# A nanobody against the strand and helix of a DUF1292 protein

A proline, its ring exposed on a helix beside a β-strand, marks the site studied here on a DUF1292 domain-containing protein from Clostridia. Every structure and outcome below comes from computational prediction, and none has been confirmed by experiment.

Target sequence: MRQAEKTDEQIIRTEMCDAEGYRYTYDLLTRESRATASYRLPLYSVRVTLVTPEGKETTAELSDVFADPGRAILFFDHIRENLATPIDLPYIFEDEFHS

Starting nanobody: DVQLVESGGGLVQAGGSLRVSCAASGRTDSIGTMGWFRQAPGKEREFVAAILWIIGITYYADSVKGRFTISRDSAKNTVYLQMNSLKPEDTAVYYCAADTIIRVGRYWRAELFDYWGQGTQVTVSS

Modelled complex:
């Protein structure tokens, strides 16, 4: 039921955690993009899916934010370790990326 | 399914203002993100603005930042794009789009959105 093929994205890492009847799924995704005139560079996204005890599913994705895989993995680990929810993700983006 | 219907397009002189609307119907409780894209003749559809449906956070393309405002009327399930200080290069068909997830990013692409309206023409004369 994971939605990776909606675009040219590929899931490269998935972690799942169950806590208090909630199911958390964290995905790290990649796709190719042109970052400069001569280069195609991978871009990385993170996705959070939360399923409530009642079965309601909510998904958020921070799309194409990282060019560096090391930074993408650190961010992925950070949101997973803190059980970030889909609602949290936009606020985390604003705090960390200042756009 | 979600259905989207745009309205409010028209002809306006450069420097003027126009407001376009997008009424959502159907399974509107499944909407995570709403956005506006535009397409000029011979060009690809380009991102204009997005709003996170429940949260209300907004995002804008650099070319429209400070001139355009996206907003939502939750009681009417309607999204608005207020366009001020219009330029001839703003001439395009404006499309409303919806995505079922909460999407945040720097590179907004049309392929990410599941539902689309029919479009409304905005023409800015010099």
């Amino acid at each position: 039921m994971r939605q990776a093929e909606k675009t040219d994205e590929q899931i490269i890492r998935t972690e799942m955690c169950d806590a208090e009847g909630y199911r958390y799924t964290y995905d790290l995704l990649t796709r190719e993009s042109r970052a400069t005139a001569s280069y195609r560079l991978p871009l990385y996204s993170v996705r959070v899916t939360l399923v409530t005890p009642e079965g309601k599913e909510t998904t958020a994705e921070l799309s194409d934010v990282f060019a560096d895989p090391g930074r993408a993995i650190l961010f992925f680990d950070h949101i997973r370790e803190n059980l970030a929810t889909p609602i949290d993700l936009p606020y985390i983006f604003e705090d960390e990326f200042h756009s | 399914d979600v259905q989207l219907v745009e309205s409010g397009g028209g002809l306006v002189q450069a420097g003027g203002s126009l407001r376009v609307s997008c009424a959502a119907s159907g399974r509107t409780d499944s909407i995570g993100t709403m956005g506006w894209f535009r397409q000029a003749p011979g060009k690809e559809r380009e991102f204009v603005a997005a709003i996170l449906w429940i949260i209300g956070i907004t995002y804008y393309a650099d070319s429209v930042k400070g001139r355009f405002t996206i907003s939502r009327d939750s009681a009417k399930n309607t999204v608005y794009l207020q366009m001020n200080s219009l330029k001839p290069e703003d001439t395009a068909v404006y499309y409303c789009a919806a995505d079922t997830i909460i999407r945040v990013g720097r590179y907004w692409r049309a392929e990410l959105f599941d539902y689309w309206g029919q479009g409304t023409q905005v023409t800015v004369s010099s």

Numbering is sequential along each chain and follows no antibody scheme. The nanobody's CDR2 loop covers target Ile87, Pro90 and Tyr91, while CDR3 pairs with the target strand from Thr59 to Ser63. Each variant is made from, and compared with, the parent sequence, meaning the best design at that point.

## The helix face and the paired strand

The first variant has leucine in place of Ile55 and lysine in place of Ile102, and predicted affinity falls sharply. In the parent sequence, Ile55 rests on target Ile87 and Tyr91, while Ile102 touches target Ala60 and forms backbone hydrogen bonds with Thr59 and Glu61. The variant cannot be placed reliably on the target, so a penalty for bringing charge into this nonpolar spot is only a conjecture.

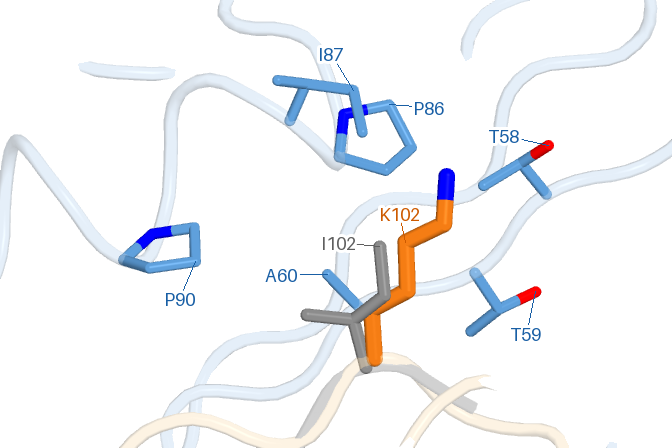
Lysine (orange) in place of Ile102 (gray), overlaid on the parent's pose, with target Thr59, Ala60 and Pro90 among the residues in blue. Only one of the repeated predictions is pictured each time, with dashes for its possible hydrogen bonds; the text follows the consensus of the predictions, so the two can differ.

Glutamate in place of Ile55 with leucine in place of Asp99 is computed to be unfavorable. Glu55 keeps the helix contacts and adds target Pro90, but sets a charge against a largely nonpolar surface. Leu99 gives up the salt bridge to target Lys6, so either swap could be responsible.

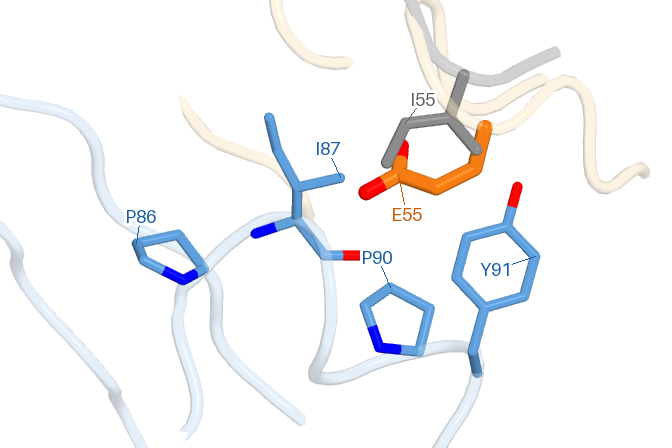
Glutamate in place of Ile55, beside target Ile87, Pro90 and Tyr91.

With serine in place of Ile101 and lysine in place of Arg106, predicted affinity decreases. Ser101 still meets target Thr59, though with a smaller side chain. Lys106 loses arginine's contact with target Phe97 and only grazes Ser63 and Val65, perhaps because a flat guanidinium group suits an aromatic ring better.

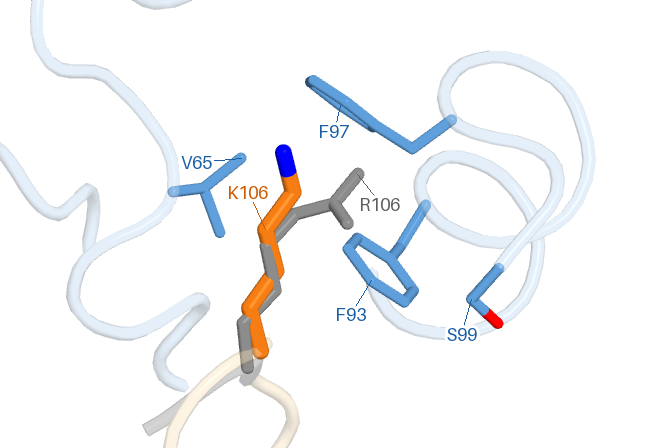
Lysine in place of Arg106, with target Val65, Phe93 and Phe97.

## Around target Arg31 and Asp64

Threonine in place of Ile57 and glycine in place of Arg109 are together predicted to be damaging. The shorter Thr57 no longer lies against target Tyr91. Gly109 loses a salt bridge to target Asp8 and a contact with the like-charged Arg31, and may also loosen the loop.

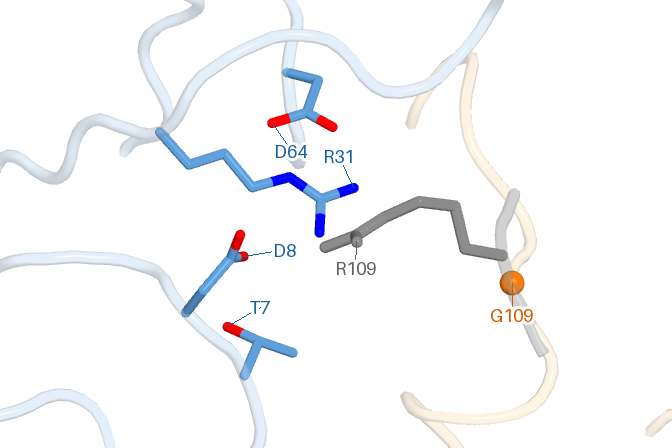
Glycine in place of Arg109, near target Asp8, Arg31 and Asp64.

The next variant carries glutamate in place of Ile54 and asparagine in place of Tyr107, and predicted affinity rises. Where tyrosine simply leans on target Asp64, Asn107 also hydrogen-bonds to its backbone, a plausible gain even though binder Arg109 loses its bridge to target Asp8. Position 54 has no lasting contact before or after, and glutamate may suit such exposure. Both swaps are carried forward.

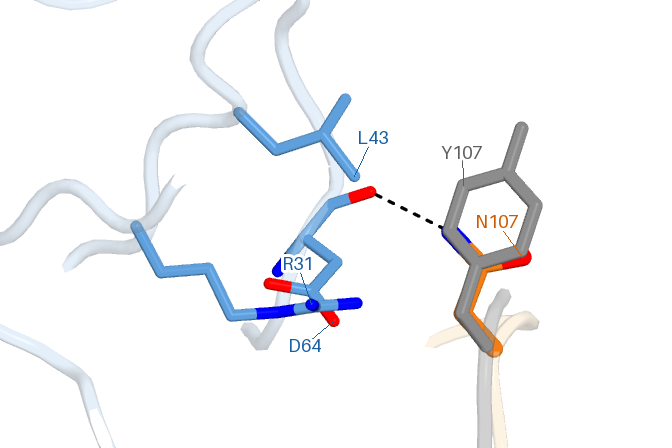
Asparagine in place of Tyr107, with target Arg31, Leu43 and Asp64.

Aspartate in place of Leu52 with tyrosine in place of Arg109 lowers predicted affinity. Asp52 leaves target Pro90, whose ring is a natural partner for leucine, and binder Ile57 comes away from target Tyr91. Tyr109 lies against target Arg34, whereas arginine in this parent bridges to Asp64. Poorer coverage of the helix is a likely contributor.

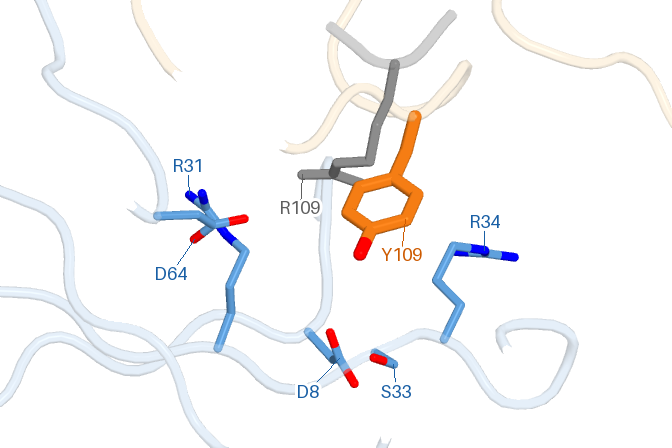
Tyrosine in place of Arg109, near target Arg31, Arg34 and Asp64.

## The strand and its flanks

Glycine in place of Ile101 with asparagine in place of Gly105 is computed to be strongly unfavorable. Gly101 retains little of isoleucine's contact with target Thr59 and may make the pairing segment too flexible. Asn105 settles against target Ser63, which glycine only brushes, while binder Asn107 stops resting on target Asp64. The two effects cannot be separated.

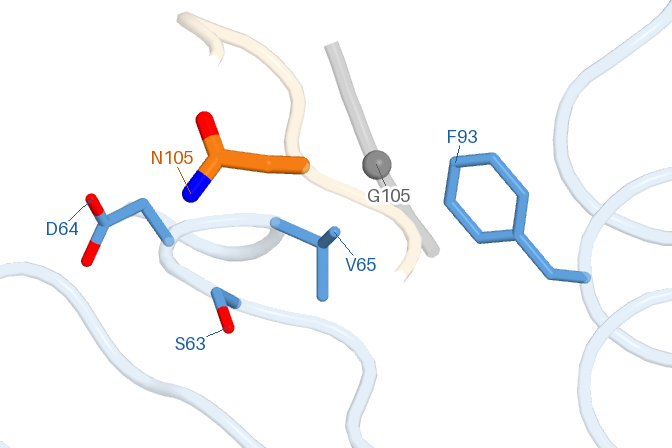
Asparagine in place of Gly105, beside target Ser63, Asp64, Val65 and Phe93.

With glutamine in place of Asn107 and serine in place of Arg109, predicted affinity falls. Both the backbone hydrogen bond and the salt bridge to target Asp64 disappear. Glutamine offers the same amide as asparagine, so its extra methylene probably puts that group out of position.

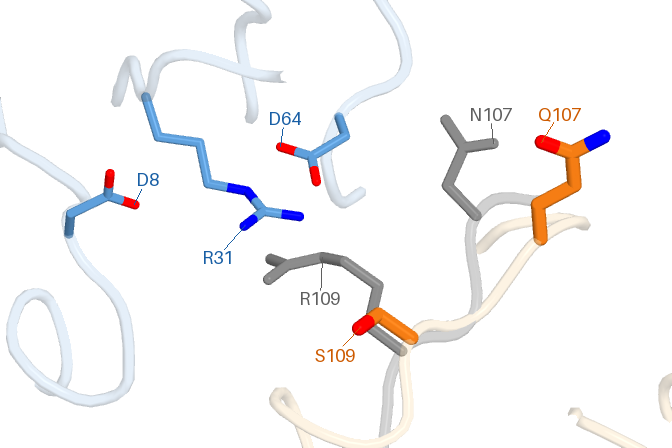
Glutamine in place of Asn107 and serine in place of Arg109, with target Asp8, Arg31 and Asp64.

Threonine in place of Ile101 with glutamate in place of Ala110 is predicted to be advantageous. Isoleucine touches only target Thr59, whereas Thr101 also meets Ala60 and Glu61. Threonine keeps the β-branching that favors an extended backbone, and its hydroxyl may suit this partly polar strand. Position 110 stays clear of the target, so contacts reveal no role for it. Both swaps enter the parent sequence.

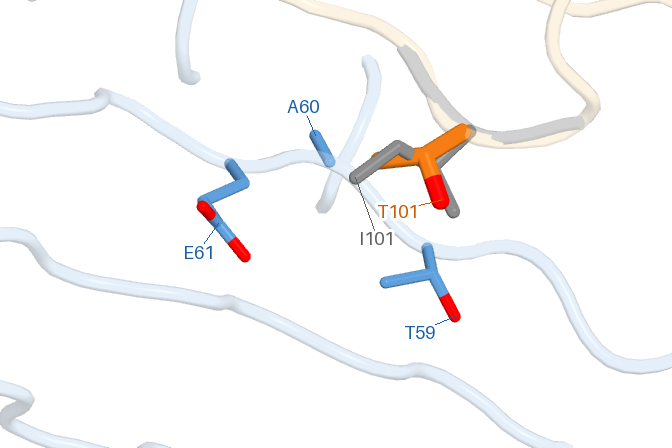
Threonine in place of Ile101, along target Thr59, Ala60 and Glu61.

Lysine in place of Arg109 and glutamine in place of Asp114 together decrease predicted affinity. Lys109 preserves the salt bridge to target Asp64 but not the contact with Arg31, and Gln114 scarcely reaches target Lys6. Removing a negative charge near that lysine may contribute in this parent, although neither swap is isolated.

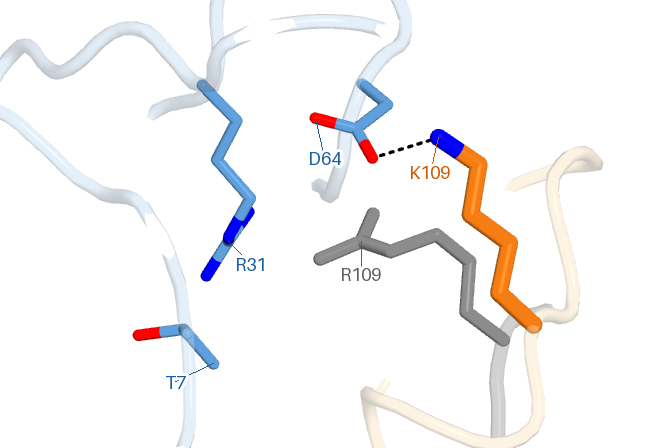
Lysine in place of Arg109, near target Thr7, Arg31 and Asp64.

A variant with lysine in place of Ile57 and glycine in place of Arg103 is computed to be unfavorable. Lys57 keeps target Tyr91, adds Pro90 and forms a salt bridge with Glu94. Gly103, however, forfeits the bridge to target Glu61 and adds flexibility in the middle of the paired strand, which plausibly outweighs those gains.

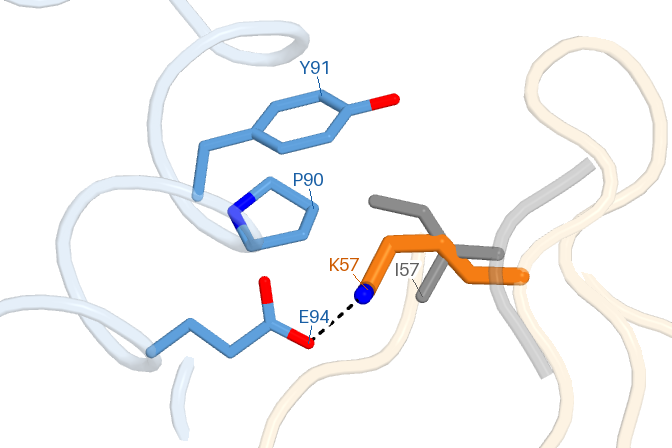
Lysine in place of Ile57, with target Pro90, Tyr91 and Glu94.

## Target Pro90 and the surrounding rim

Serine in place of Leu52 with valine in place of Ile55 makes predicted affinity fall. Ser52 loses target Pro90, although binder Val55 and Ile57 both reach it and valine retains target Ile87 and Tyr91. As with aspartate earlier, a small polar residue seems a poor substitute for Leu52.

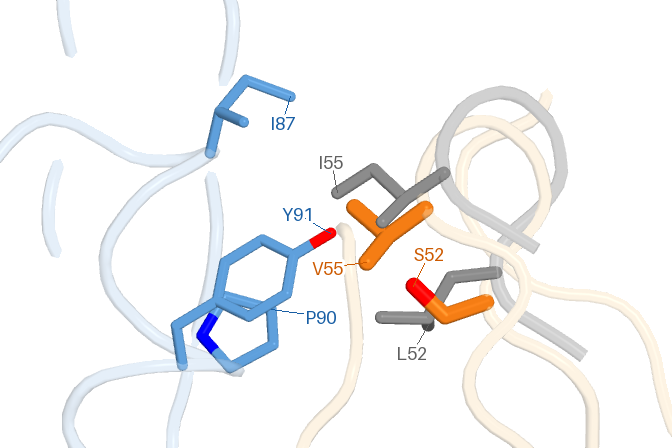
Serine in place of Leu52 and valine in place of Ile55, with target Ile87, Pro90 and Tyr91.

Isoleucine in place of both Val104 and Asp114 is predicted to be severely damaging. Ile104 keeps valine's backbone bonds to target Glu61 and Ser63 and its contacts with Leu62, Pro90 and Phe93, and adds Leu89. Ile114 abandons target Lys6. The contacts do not explain so large a drop, though the extra carbon at 104 may crowd a pocket that valine already fills.

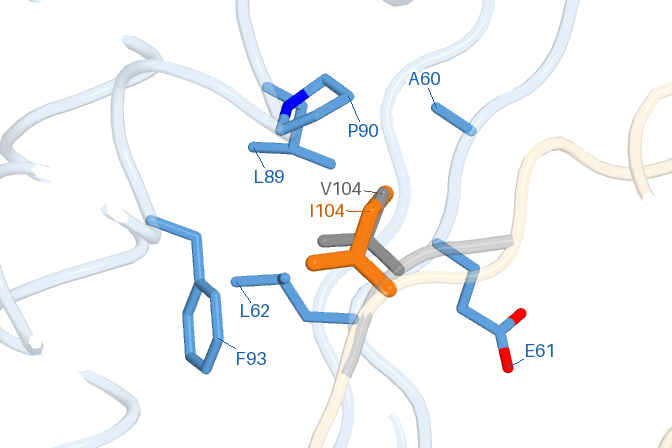
Isoleucine in place of Val104, among target Leu62, Leu89, Pro90 and Phe93.

With phenylalanine in place of Asn107 and alanine in place of Arg109, predicted affinity decreases steeply. Phe107 still touches target Asp64 but cannot hydrogen-bond through its side chain, and Ala109 loses the salt bridge. An acidic residue left beside a nonpolar ring, without either polar partner, may account for the cost.

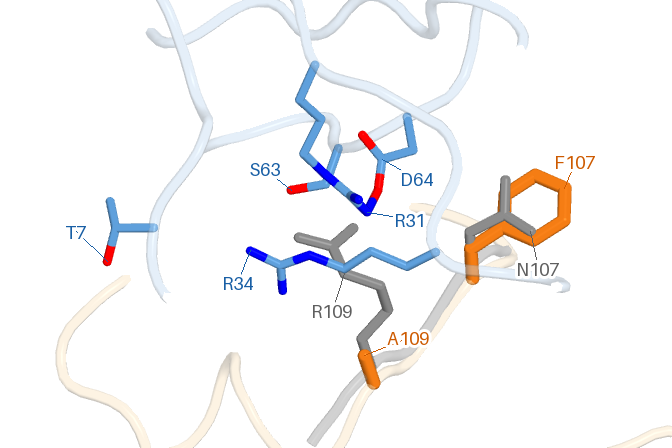
Phenylalanine in place of Asn107 and alanine in place of Arg109, near target Arg31, Ser63 and Asp64.

Glutamine in place of Ile55 with threonine in place of Gly105 increases predicted affinity. Gln55 trades nonpolar contact with target Ile87 for a hydrogen bond to its backbone, while lying against Pro90 and Tyr91. Thr105 bonds to the backbone of target Ser63, which glycine hardly touches. Binder Glu54 now reaches target Ile87, and binder Ile102 reaches both Ile87 and Pro90. These gains appear to outweigh the loss of Asn107's contacts with target Asp64, and both swaps are kept.

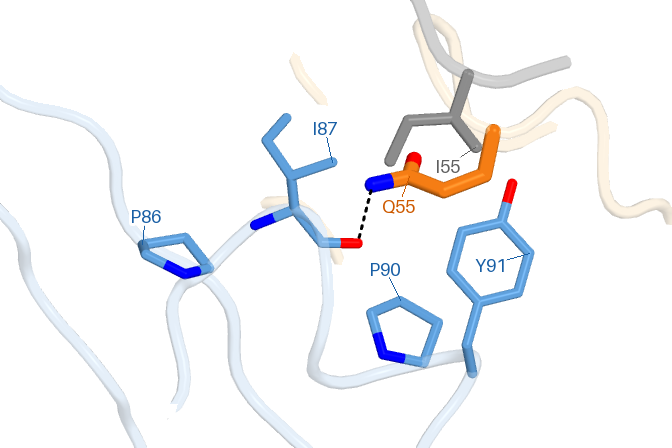
Glutamine in place of Ile55, beside target Pro86, Ile87, Pro90 and Tyr91.

Leucine in place of Ile102 with glutamine in place of Arg103 is computed to be unfavorable. Leu102 maintains the strand pairing and touches target Ala60 but loses Pro86, Ile87 and Pro90, suggesting that the position of the branch matters. Gln103 lacks the salt bridge to target Glu61 and the hydrogen bond to Ser63. Binder Gln55 also loses its bond to the helix.

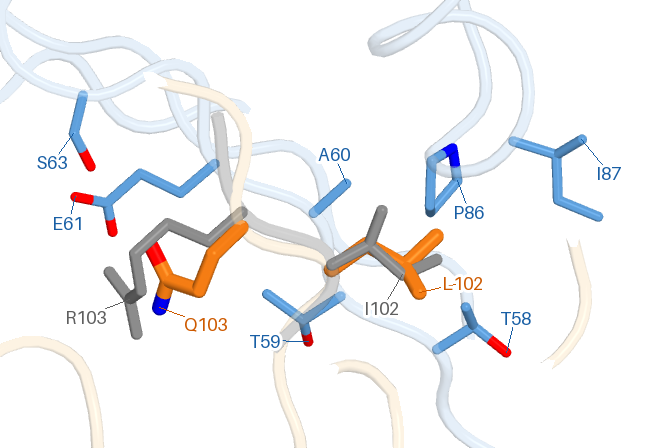
Leucine in place of Ile102 and glutamine in place of Arg103, with target Ala60, Glu61, Ser63, Pro86 and Ile87.

Serine in place of Arg109 with asparagine in place of Asp114 is predicted to be tolerated, with essentially no change. The salt bridges to target Asp64 and Lys6 both vanish, while binder Arg106 gains a hydrogen bond to the Asp64 backbone. Either that bond compensates, or these peripheral bridges are worth little in this setting. The parent sequence stays as it is.

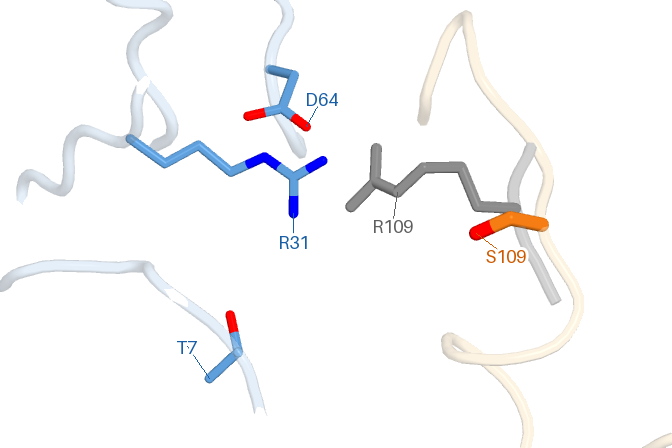
Serine in place of Arg109, near target Thr7, Arg31 and Asp64.

## The interface as a whole

The best design carries Glu54, Gln55, Thr101, Thr105, Asn107 and Glu110. Its predicted affinity is far above that of the starting nanobody, and its interface is modelled with confidence.

Final sequence: DVQLVESGGGLVQAGGSLRVSCAASGRTDSIGTMGWFRQAPGKEREFVAAILWEQGITYYADSVKGRFTISRDSAKNTVYLQMNSLKPEDTAVYYCAADTTIRVTRNWREELFDYWGQGTQVTVSS

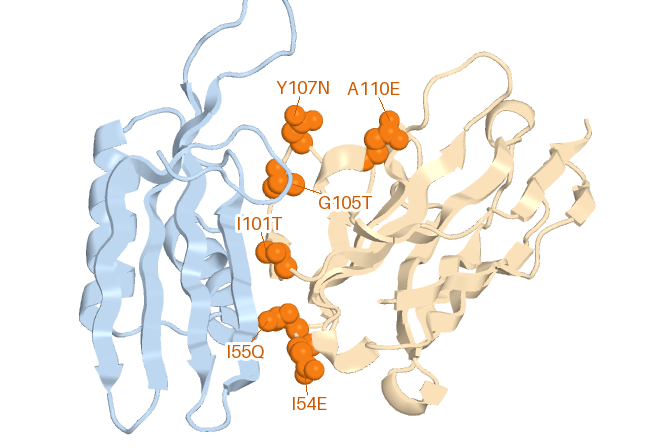
The final complex, with the target pale blue, the nanobody pale orange and side chains that differ from the start as orange spheres.

Because the swaps come in pairs, preferences at single positions remain inferences. The predictions favor a CDR3 that pairs with the target strand and reaches toward the helix with closely fitted nonpolar side chains, Ile102 and Val104. Around them they favor threonine at 101 and 105, and Arg103 opposite target Glu61. In CDR2 they favor nonpolar Leu52 and Ile57 on target Pro90 and Tyr91, with a neutral amide at 55 that can bond to the helix backbone.

At the rim, the predictions lean toward arginine at binder position 106, a short polar residue at 107 and Asp99 opposite target Lys6, while the charges at 109 and 114 appear dispensable in the final design. They disfavor glycine within the paired strand, lysine at 102, small polar residues at 52, and even seemingly conservative changes of shape at 102 and 104.